A Nanobody Against a Toxin-like Domain Protein from Carp

The target is the snake toxin/toxin-like domain-containing protein of the carp *Cyprinus carpio*; the sequence shown may be one domain of it, and residues are numbered sequentially along each chain.

Target sequence: MGTLSNLLFLLLTVHSVNALKCYVCGSATTNQECNKSEQDCQAPLDTCMTTVGTLGGFTAISKTCSNSKLCTSAAAIASVDNNGNGVQVIIK

Starting nanobody sequence: QVQLQESGGGLVQAGGSLRLSCAASGSISSDIAMGWYRQAPGKQRELVAVIWKGRTYYADSVKGRFTISRDNAKNTVYLQMDSLRPEDTAVYYCNADSLVNPYYDYWGQGTQVTVSS

Co-folded model of the target and the binder:
């Protein structure tokens, strides 16, 4: 039987452990390179954002902790042309 | 904020050469794609060449005639244009693009290249 003090400790520990984890990479050429490091996202960041850019056959990938507002803003200005060049934003 | 300034444009006879320069206001990481676009009167702006992480891309119309290069110590990118044709007449724009941050997309003001017959 846990005491009320033990239950409160568990609740605080659970909240701390439940921070969102995202891959973080600045500019990688492959997902394998990009997926080498995870970080706990600091509040209020609650969304994992992936950005993929293509230009002249080159591909760059970035992943970071983010939030809905930043992802929506980035997606609104991101675009891909008829040649496949441009930026795509993927929210996970 | 990055400022880009093109130079080296001008009037040249067909078959001639020009070298364009694009100086950046500060250090630009090799992770940033630096490139040249051009826009002829009444046409859409088109990609000419890109250098990114030491790799290069050229539009088919300029392959073998144009060479892009980058001097990181001088924060400058170059476009060597050889065997110029009247069809190369355009305003040439320098661009810096992170490829992954849609807010990092900076342009110079352009430099005119005119190739006479």
């Amino acid at each position: 039987m846990g005491t009320l003090s033990n239950l409160l400790f568990l609740l605080l520990t659970v909240h701390s452990v439940n921070a969102l984890k995202c891959y973080v990479c600045g500019s990688a050429t492959t997902n394998q390179e990009c997926n080498k490091s995870e970080q706990d996202c600091q509040a209020p960041l609650d969304t994992c954002m992936t950005t993929v850019g293509t230009l002249g056959g080159f591909t760059a990938i970035s992943k970071t902790c983010s939030n809905s507002k930043l992802c929506t803003s980035a997606a609104a200005i991101a675009s891909v042309d008829n040649n496949g060049n441009g930026v795509q934003v993927i929210i996970k | 904020q990055v400022q880009l300034q093109e130079s080296g444009g001008g009037l040249v006879q067909a078959g001639g050469s020009l070298r364009l320069s694009c100086a950046a206001s500060g250090s630009i990481s090799s992770d940033i794609a630096m490139g040249w676009y051009r826009q002829a009167p009444g046409k859409q702006r088109e990609l000419v060449a890109v250098i990114w992480k030491g790799r290069t891309y050229y539009a088919d119309s300029v392959k073998g005639r144009f060479t892009i290069s980058r001097d990181n110590a001088k924060n400058t990118v170059y476009l060597q244009m050889d065997s110029l044709r009247p069809e190369d007449t355009a305003v040439y724009y320098c661009n810096a693009d992170s490829l992954v941050n849609p807010y990092y997309d900076y342009w110079g003001q352009g430099t005119q290249v005119t190739v006479s017959s």

The structures and the effects on binding described here were all computed, not measured, so each should be read as a prediction.

The first mutant carried D105N, a single edit in CDR3 of the nanobody. It was predicted to boost binding and became the new parent sequence. Neither the old aspartate nor the new asparagine held any steady contact with the target, so the contacts do not explain the gain. The edit removes a negative charge while keeping a polar side chain of similar size, and the effect may be an indirect one of that lost charge.

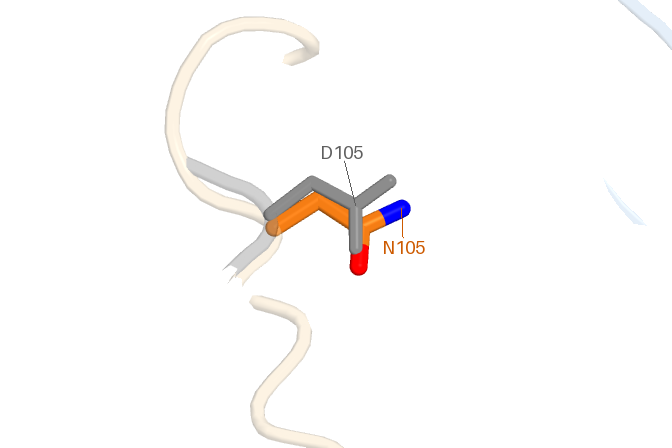
D105N in CDR3, with the old side chain in gray and the new one in orange; target residues would be blue, but none lies close enough to be drawn. Throughout, dashed lines are the polar contacts of just the one model drawn; some don't hold up in repeat predictions, and the text doesn't count them.

The next mutant combined D31E in CDR1, T56I in CDR2 and L99F in CDR3. Together the edits were computed to be unfavorable, and the parent sequence was kept. In the parent, L99 paired backbone to backbone with G53 of the target and lay against L55 and A60. F99 kept that pairing and touched more of the target, adding G53, T54, F58 and T59. E31 still rested on S27, as D31 had, and residue 56 only grazed F58 before and after. Elsewhere, the binder's W52 lost its contact with T59. More contact did not mean a better prediction here; the bulk of the phenylalanine ring may have fitted poorly, though the three edits cannot be separated.

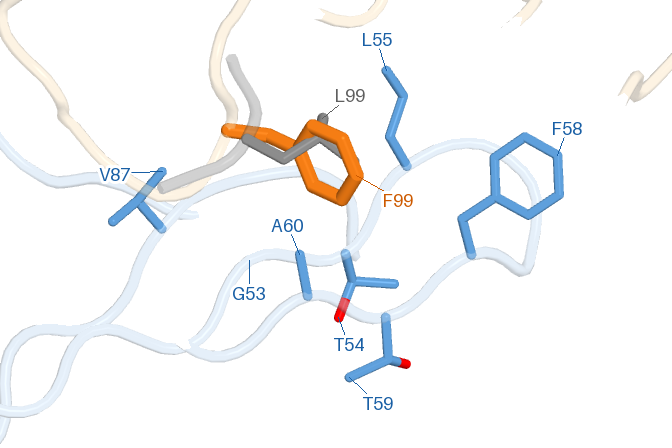
L99F in CDR3, near target residues G53, L55, F58, T59 and A60.

K53Y in CDR2 and V100T in CDR3 were then tried together. This mutant was inferior by the score, and neither edit was carried forward. Residue 53 made only slight contact with S27 of the target, as lysine or as tyrosine. V100 had nestled against T51, A60, I61 and S62. T100 kept the last three and gained a hydrogen bond from its own backbone to T51, while D31 of the binder let go of S27. Threonine is more polar than valine, which may suit the nonpolar side chains of A60 and I61 less well, but the change at residue 53 could equally be to blame.

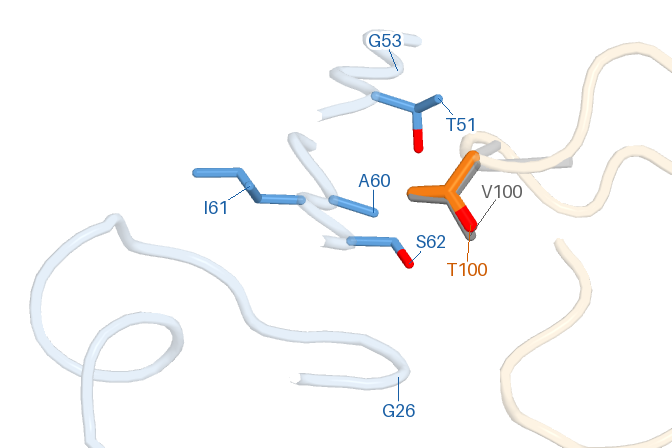
V100T in CDR3, near target residues T51, A60, I61 and S62.

Another mutant held R55N and T56S, both in CDR2, and Y103D in CDR3. It was predicted to diminish binding, so the parent sequence stayed in place. N55 still lay against F58 of the target, as R55 had, and S56 grazed the same residue just as T56 had. The clearer change was at residue 103: the tyrosine had rested on I77, whereas the aspartate made only slight contact there. The backbone pairing of L99 with G53 and the contact of P102 with A74 also disappeared. A small, charged side chain is a poor replacement for an aromatic ring beside an isoleucine, which is a likely part of the loss, though not a proven one.

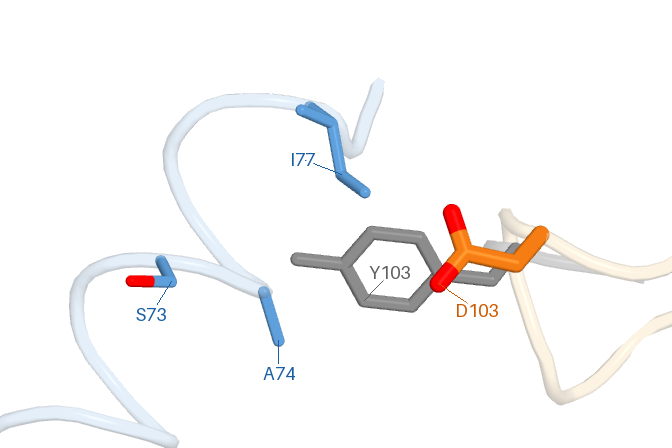
Y103D in CDR3, near target residues S73, A74 and I77.

K53S and Y57I, both in CDR2, made up the next mutant. It was computed to be strongly unfavorable and was set aside. S53 lost even the slight contact that K53 had with S27. At residue 57, the tyrosine had lain against G56 and F58 of the target; the isoleucine kept both and added G57. The number of neighbors therefore does not account for the result. One inference is that the aromatic ring of Y57 suited F58 better than a branched aliphatic chain, but the loss of the positive charge at residue 53 may also have counted.

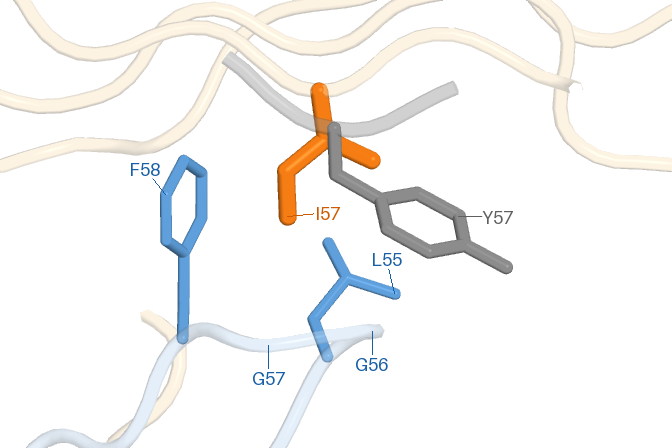
Y57I in CDR2, near target residues L55, G56, G57 and F58.

K53R in CDR2 was next paired with N101S in CDR3. The mutant was superior by the score, and both edits entered the parent sequence. K53 had merely grazed S27 of the target, but the side chain of R53 formed hydrogen bonds with both the backbone and the side chain of that serine. S101 came only slightly near T51, where N101 had made no steady contact. Around them, V100 gained contact with S27, and the side chain of Y103 gained a hydrogen bond to the backbone of A74. D31 lost S27 and W52 lost T59. Arginine can form several hydrogen bonds at once, which probably helped at residue 53, although N101S was never tested apart from it.

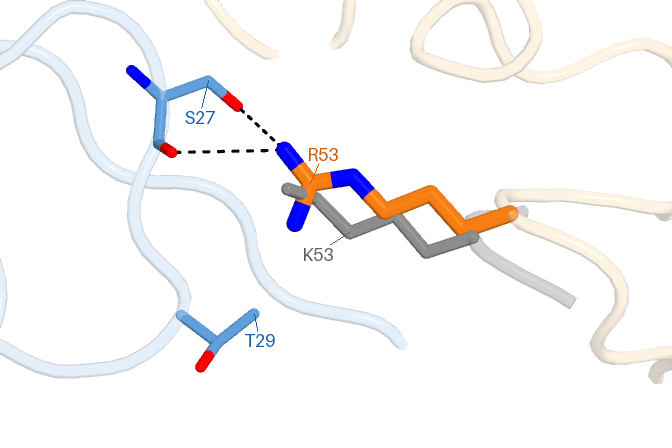
K53R in CDR2, near target residues S27 and T29.

Two neighbors in CDR3 were changed together in the next mutant, P102I and Y103T. The pair was predicted to diminish binding by a large margin, and the parent sequence was retained. P102 had lain against A74, I77, A78 and V87 of the target, and I102 kept all four. Y103 had used its side chain to hydrogen-bond the backbone of A74 while resting on A74 and I77; T103 made no steady contact at all. W52 regained T59, but V100 lost S27. Threonine is too small to replace the reach of tyrosine, a plausible cause, yet this mutant alone could not clear P102I of blame.

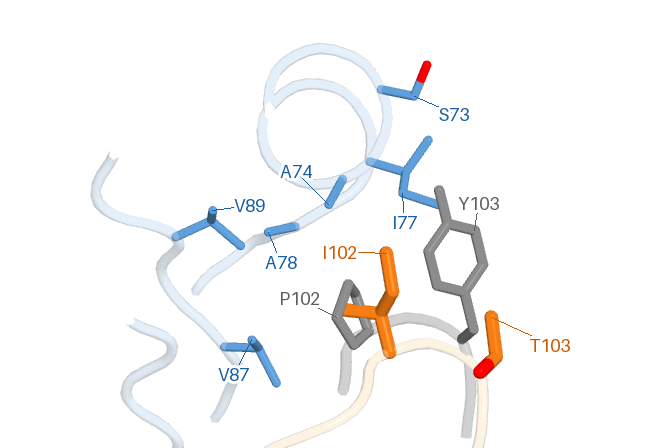
P102I and Y103T in CDR3, near target residues A74, I77, A78 and V87.

V50T in CDR2 and L99I in CDR3 came next. By the score this mutant was about level with the parent sequence, which was kept unchanged. T50 rested on L55 and F58 of the target exactly as V50 had. I99 lost the backbone pairing with G53 but lay against G53, T54, L55 and A60, where L99 had covered only L55 and A60. V100 gained a hydrogen bond from its backbone to T51 and lost its contact with S27, while P102 lost V87. Leucine and isoleucine are similar in size and greasiness, so the new contacts may have offset the lost ones.

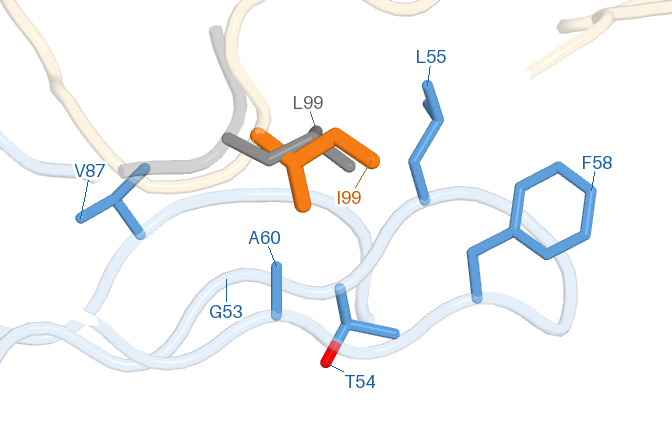
L99I in CDR3, near target residues G53, T54, L55 and A60.

M34L, a single edit in CDR1, followed. It was computed to be neutral, and M34 was kept. Neither side chain had a steady contact with the target. The swap exchanges one nonpolar side chain for another of similar size, in keeping with the lack of any clear effect.

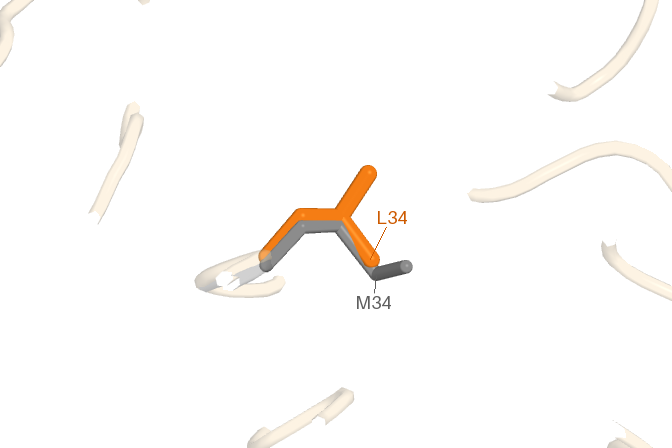
M34L in CDR1, with no target residue close enough to be drawn.

A33Y in CDR1 and V100L in CDR3 were then combined. The mutant was far inferior by the score, and neither edit was adopted. In the parent sequence A33 just grazed L55 of the target, while V100 lay against S27, A60 and S62. The model could not place either new side chain reliably, so their contacts cannot be described. Both edits add bulk, most of all the change from alanine to tyrosine, and there may have been too little room for it; which edit mattered more is unknown.

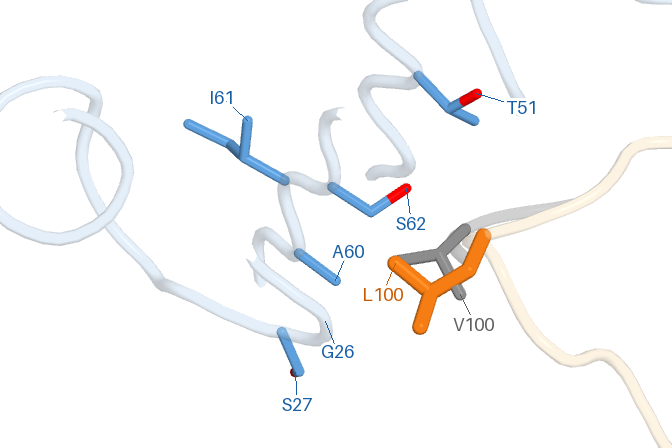
V100L in CDR3, near target residues S27, T51, A60 and S62.

Y57S in CDR2 was joined with L99I and Y103V in CDR3. This mutant was computed to be unfavorable, and the parent sequence stood. S57 kept F58 and gained a side-chain hydrogen bond to the backbone of G56. I99 again gave up the backbone pairing with G53 for contacts with G53, T54, L55 and A60. V103 lost everything that Y103 had held at A74 and I77. Other contacts moved too: D31 regained S27, D97 reached L55, and R53 formed a salt bridge with the target's E33 but lost its hydrogen bond to S27. L47 lost L55, and V100 lost S27. The new polar contacts evidently did not make up for the rest in the prediction, and the loss of two aromatic rings is a reasonable suspect.

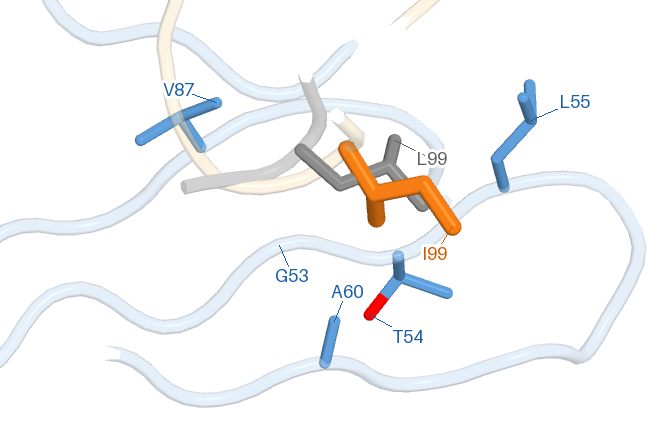
L99I in CDR3, near target residues G53, T54, L55 and A60.

Y103H was next tested alone. It was predicted to diminish binding severely, and the tyrosine was kept. H103 still lay against I77 of the target, but the side-chain hydrogen bond to the backbone of A74 and the contact with A74 were both gone, as was V100's contact with S27. Histidine is aromatic too, but smaller and more polar, so an aromatic ring by itself seems not to be enough here. Because nothing else was changed, this loss belongs to residue 103.

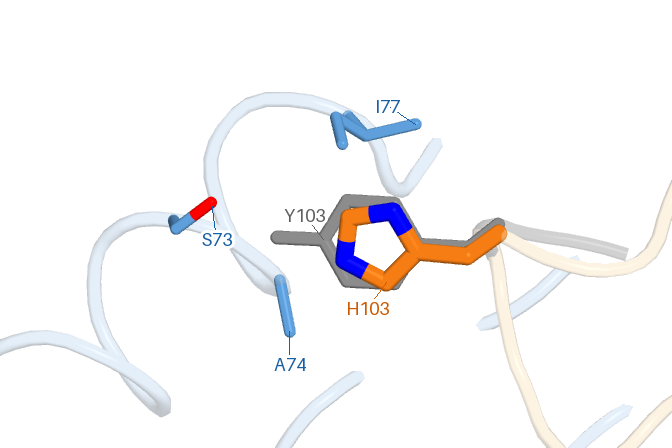
Y103H in CDR3, near target residues S73, A74 and I77.

W52G and R55E in CDR2 were combined with S101N in CDR3. The result was computed to be highly unfavorable, and all three edits were dropped. In the parent sequence W52 covered T29, F58 and A60 of the target, R55 lay against F58, and S101 only grazed T51. None of the new side chains could be placed with confidence. Glycine has no side chain with which to replace the broad tryptophan, and glutamate reverses the charge of arginine; either could have contributed.

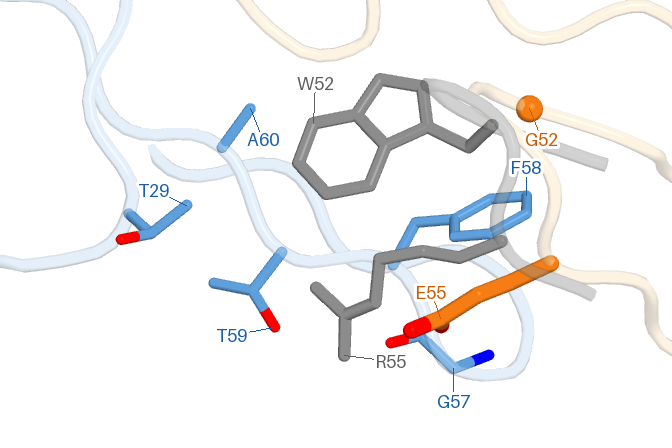
W52G and R55E in CDR2, near target residues T29, F58, T59 and A60.

L99Y and Y103K, both in CDR3, formed another mutant. It fell far below the parent sequence by the score and was not carried forward. L99 had paired with the backbone of G53 and rested on L55 and A60, while Y103 had held A74 and I77. The modeled positions of Y99 and K103 were too uncertain to interpret. Lysine brings a charge and no ring to the place beside I77, a probable handicap, but the tyrosine at residue 99 may also have done harm.

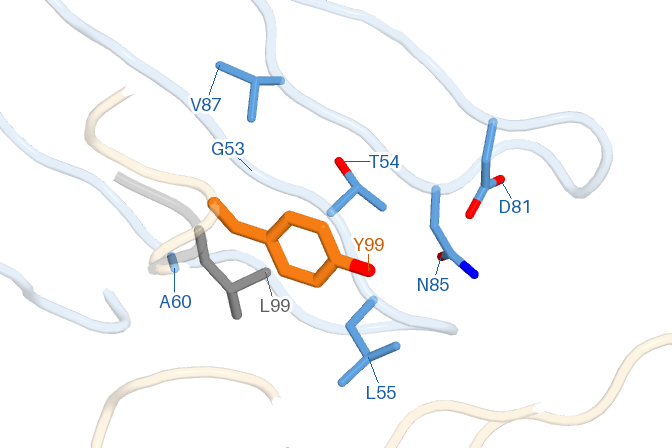
L99Y in CDR3, near target residues G53, L55, A60 and V87.

P102I was then tried on its own. It too was predicted to weaken binding greatly, and the proline remained. I102 touched the same A74, I77, A78 and V87 as P102. The losses were next door: Y103 no longer had its hydrogen bond to A74 or its contact with that residue, and V100 lost S27. Proline restricts the backbone in a way isoleucine does not, so it may help hold the loop in a shape that serves its neighbors.

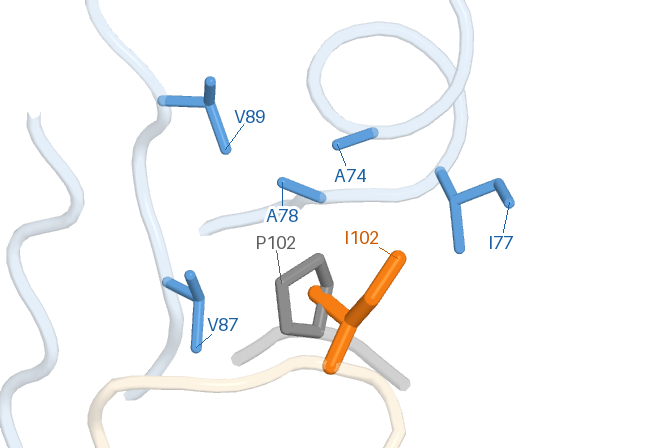
P102I in CDR3, near target residues A74, I77, A78 and V87.

I32N in CDR1 came together with D97R and Y104F in CDR3. This mutant was predicted to boost binding, and all three edits joined the parent sequence. N32 and F104 made no steady contact with the target, and nor had the residues they replaced. D97 had only grazed V87, whereas R97 lay against L55; W52 lost its contact with T29. The long arginine side chain offers more surface than aspartate, a possible source of the gain, but the three edits were not tested separately.

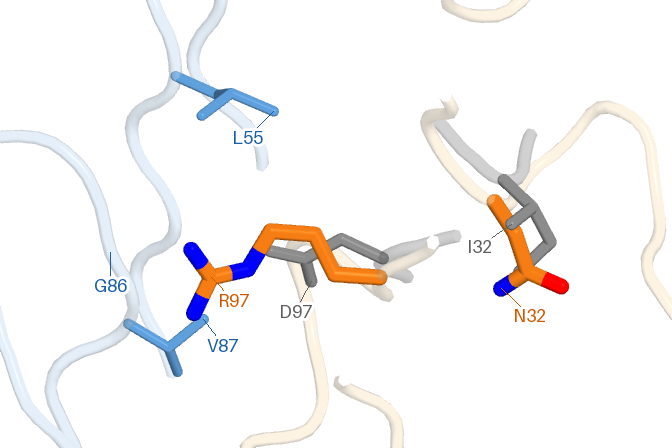
D97R in CDR3 and I32N in CDR1, near target residues L55, G86 and V87.

W52V was a single edit in CDR2. It was inferior by the score, and the tryptophan was kept. W52 had lain against F58 and A60 of the target; V52 held only F58, and R53 lost its hydrogen bond to S27. Valine is much smaller than tryptophan and has no aromatic ring, which fits the lost coverage.

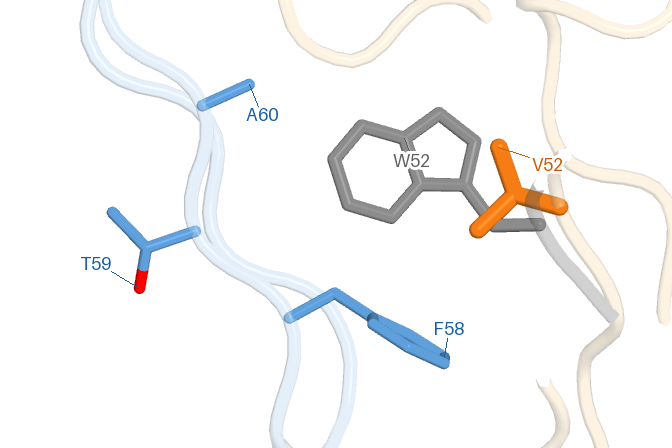
W52V in CDR2, near target residues F58, T59 and A60.

The best design overall was therefore the starting nanobody with I32N/K53R/D97R/N101S/Y104F/D105N, predicted to be far superior to the starting sequence.

Final nanobody sequence: QVQLQESGGGLVQAGGSLRLSCAASGSISSDNAMGWYRQAPGKQRELVAVIWRGRTYYADSVKGRFTISRDNAKNTVYLQMDSLRPEDTAVYYCNARSLVSPYFNYWGQGTQVTVSS

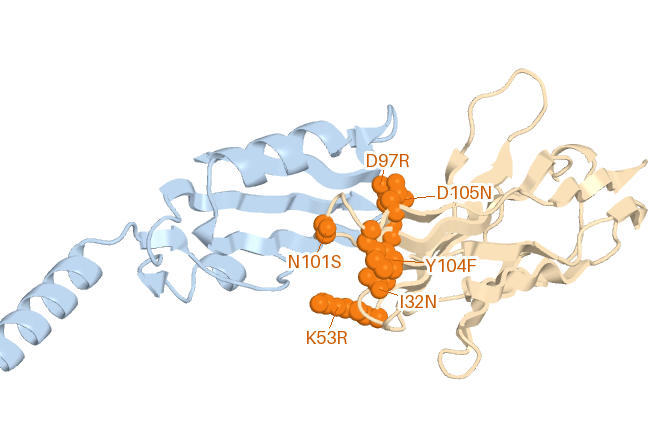
The whole final complex, with the target in pale blue, the nanobody in pale orange and the side chains that differ from the start as orange spheres.

Taken together, the predictions favor a binder that covers the target's nonpolar patches with well-fitted side chains and adds a few well-placed hydrogen bonds. Beside A74 and I77, they favor tyrosine at residue 103: every replacement tried there came with a loss, and histidine lost heavily on its own. Next to it, proline at residue 102 is favored even though isoleucine made the same direct contacts. Over F58 and A60, a broad tryptophan at residue 52 is preferred to valine, and probably to glycine. Tyrosine at residue 57, also against F58, looks worth keeping, though its replacements were tested only alongside other edits.

Near S27, arginine at residue 53 is the leading choice, with the reservation that it arrived with N101S. At residue 99, against L55 and A60, a medium-sized aliphatic side chain seems suitable: isoleucine was tolerated in one pairing, while mutants with phenylalanine or tyrosine fared worse. Valine is the safer choice at residue 100, and arginine at residue 55, again on evidence from combined edits. Arginine at residue 97 may help by reaching L55. The edits to avoid are those that shrink or charge the side chain at residue 103, strip the ring from residue 52, or replace the proline at residue 102. D105N is a reminder that a residue without direct contact can still shift the prediction, and several of the losing mutants show that keeping or adding contacts does not guarantee a better one.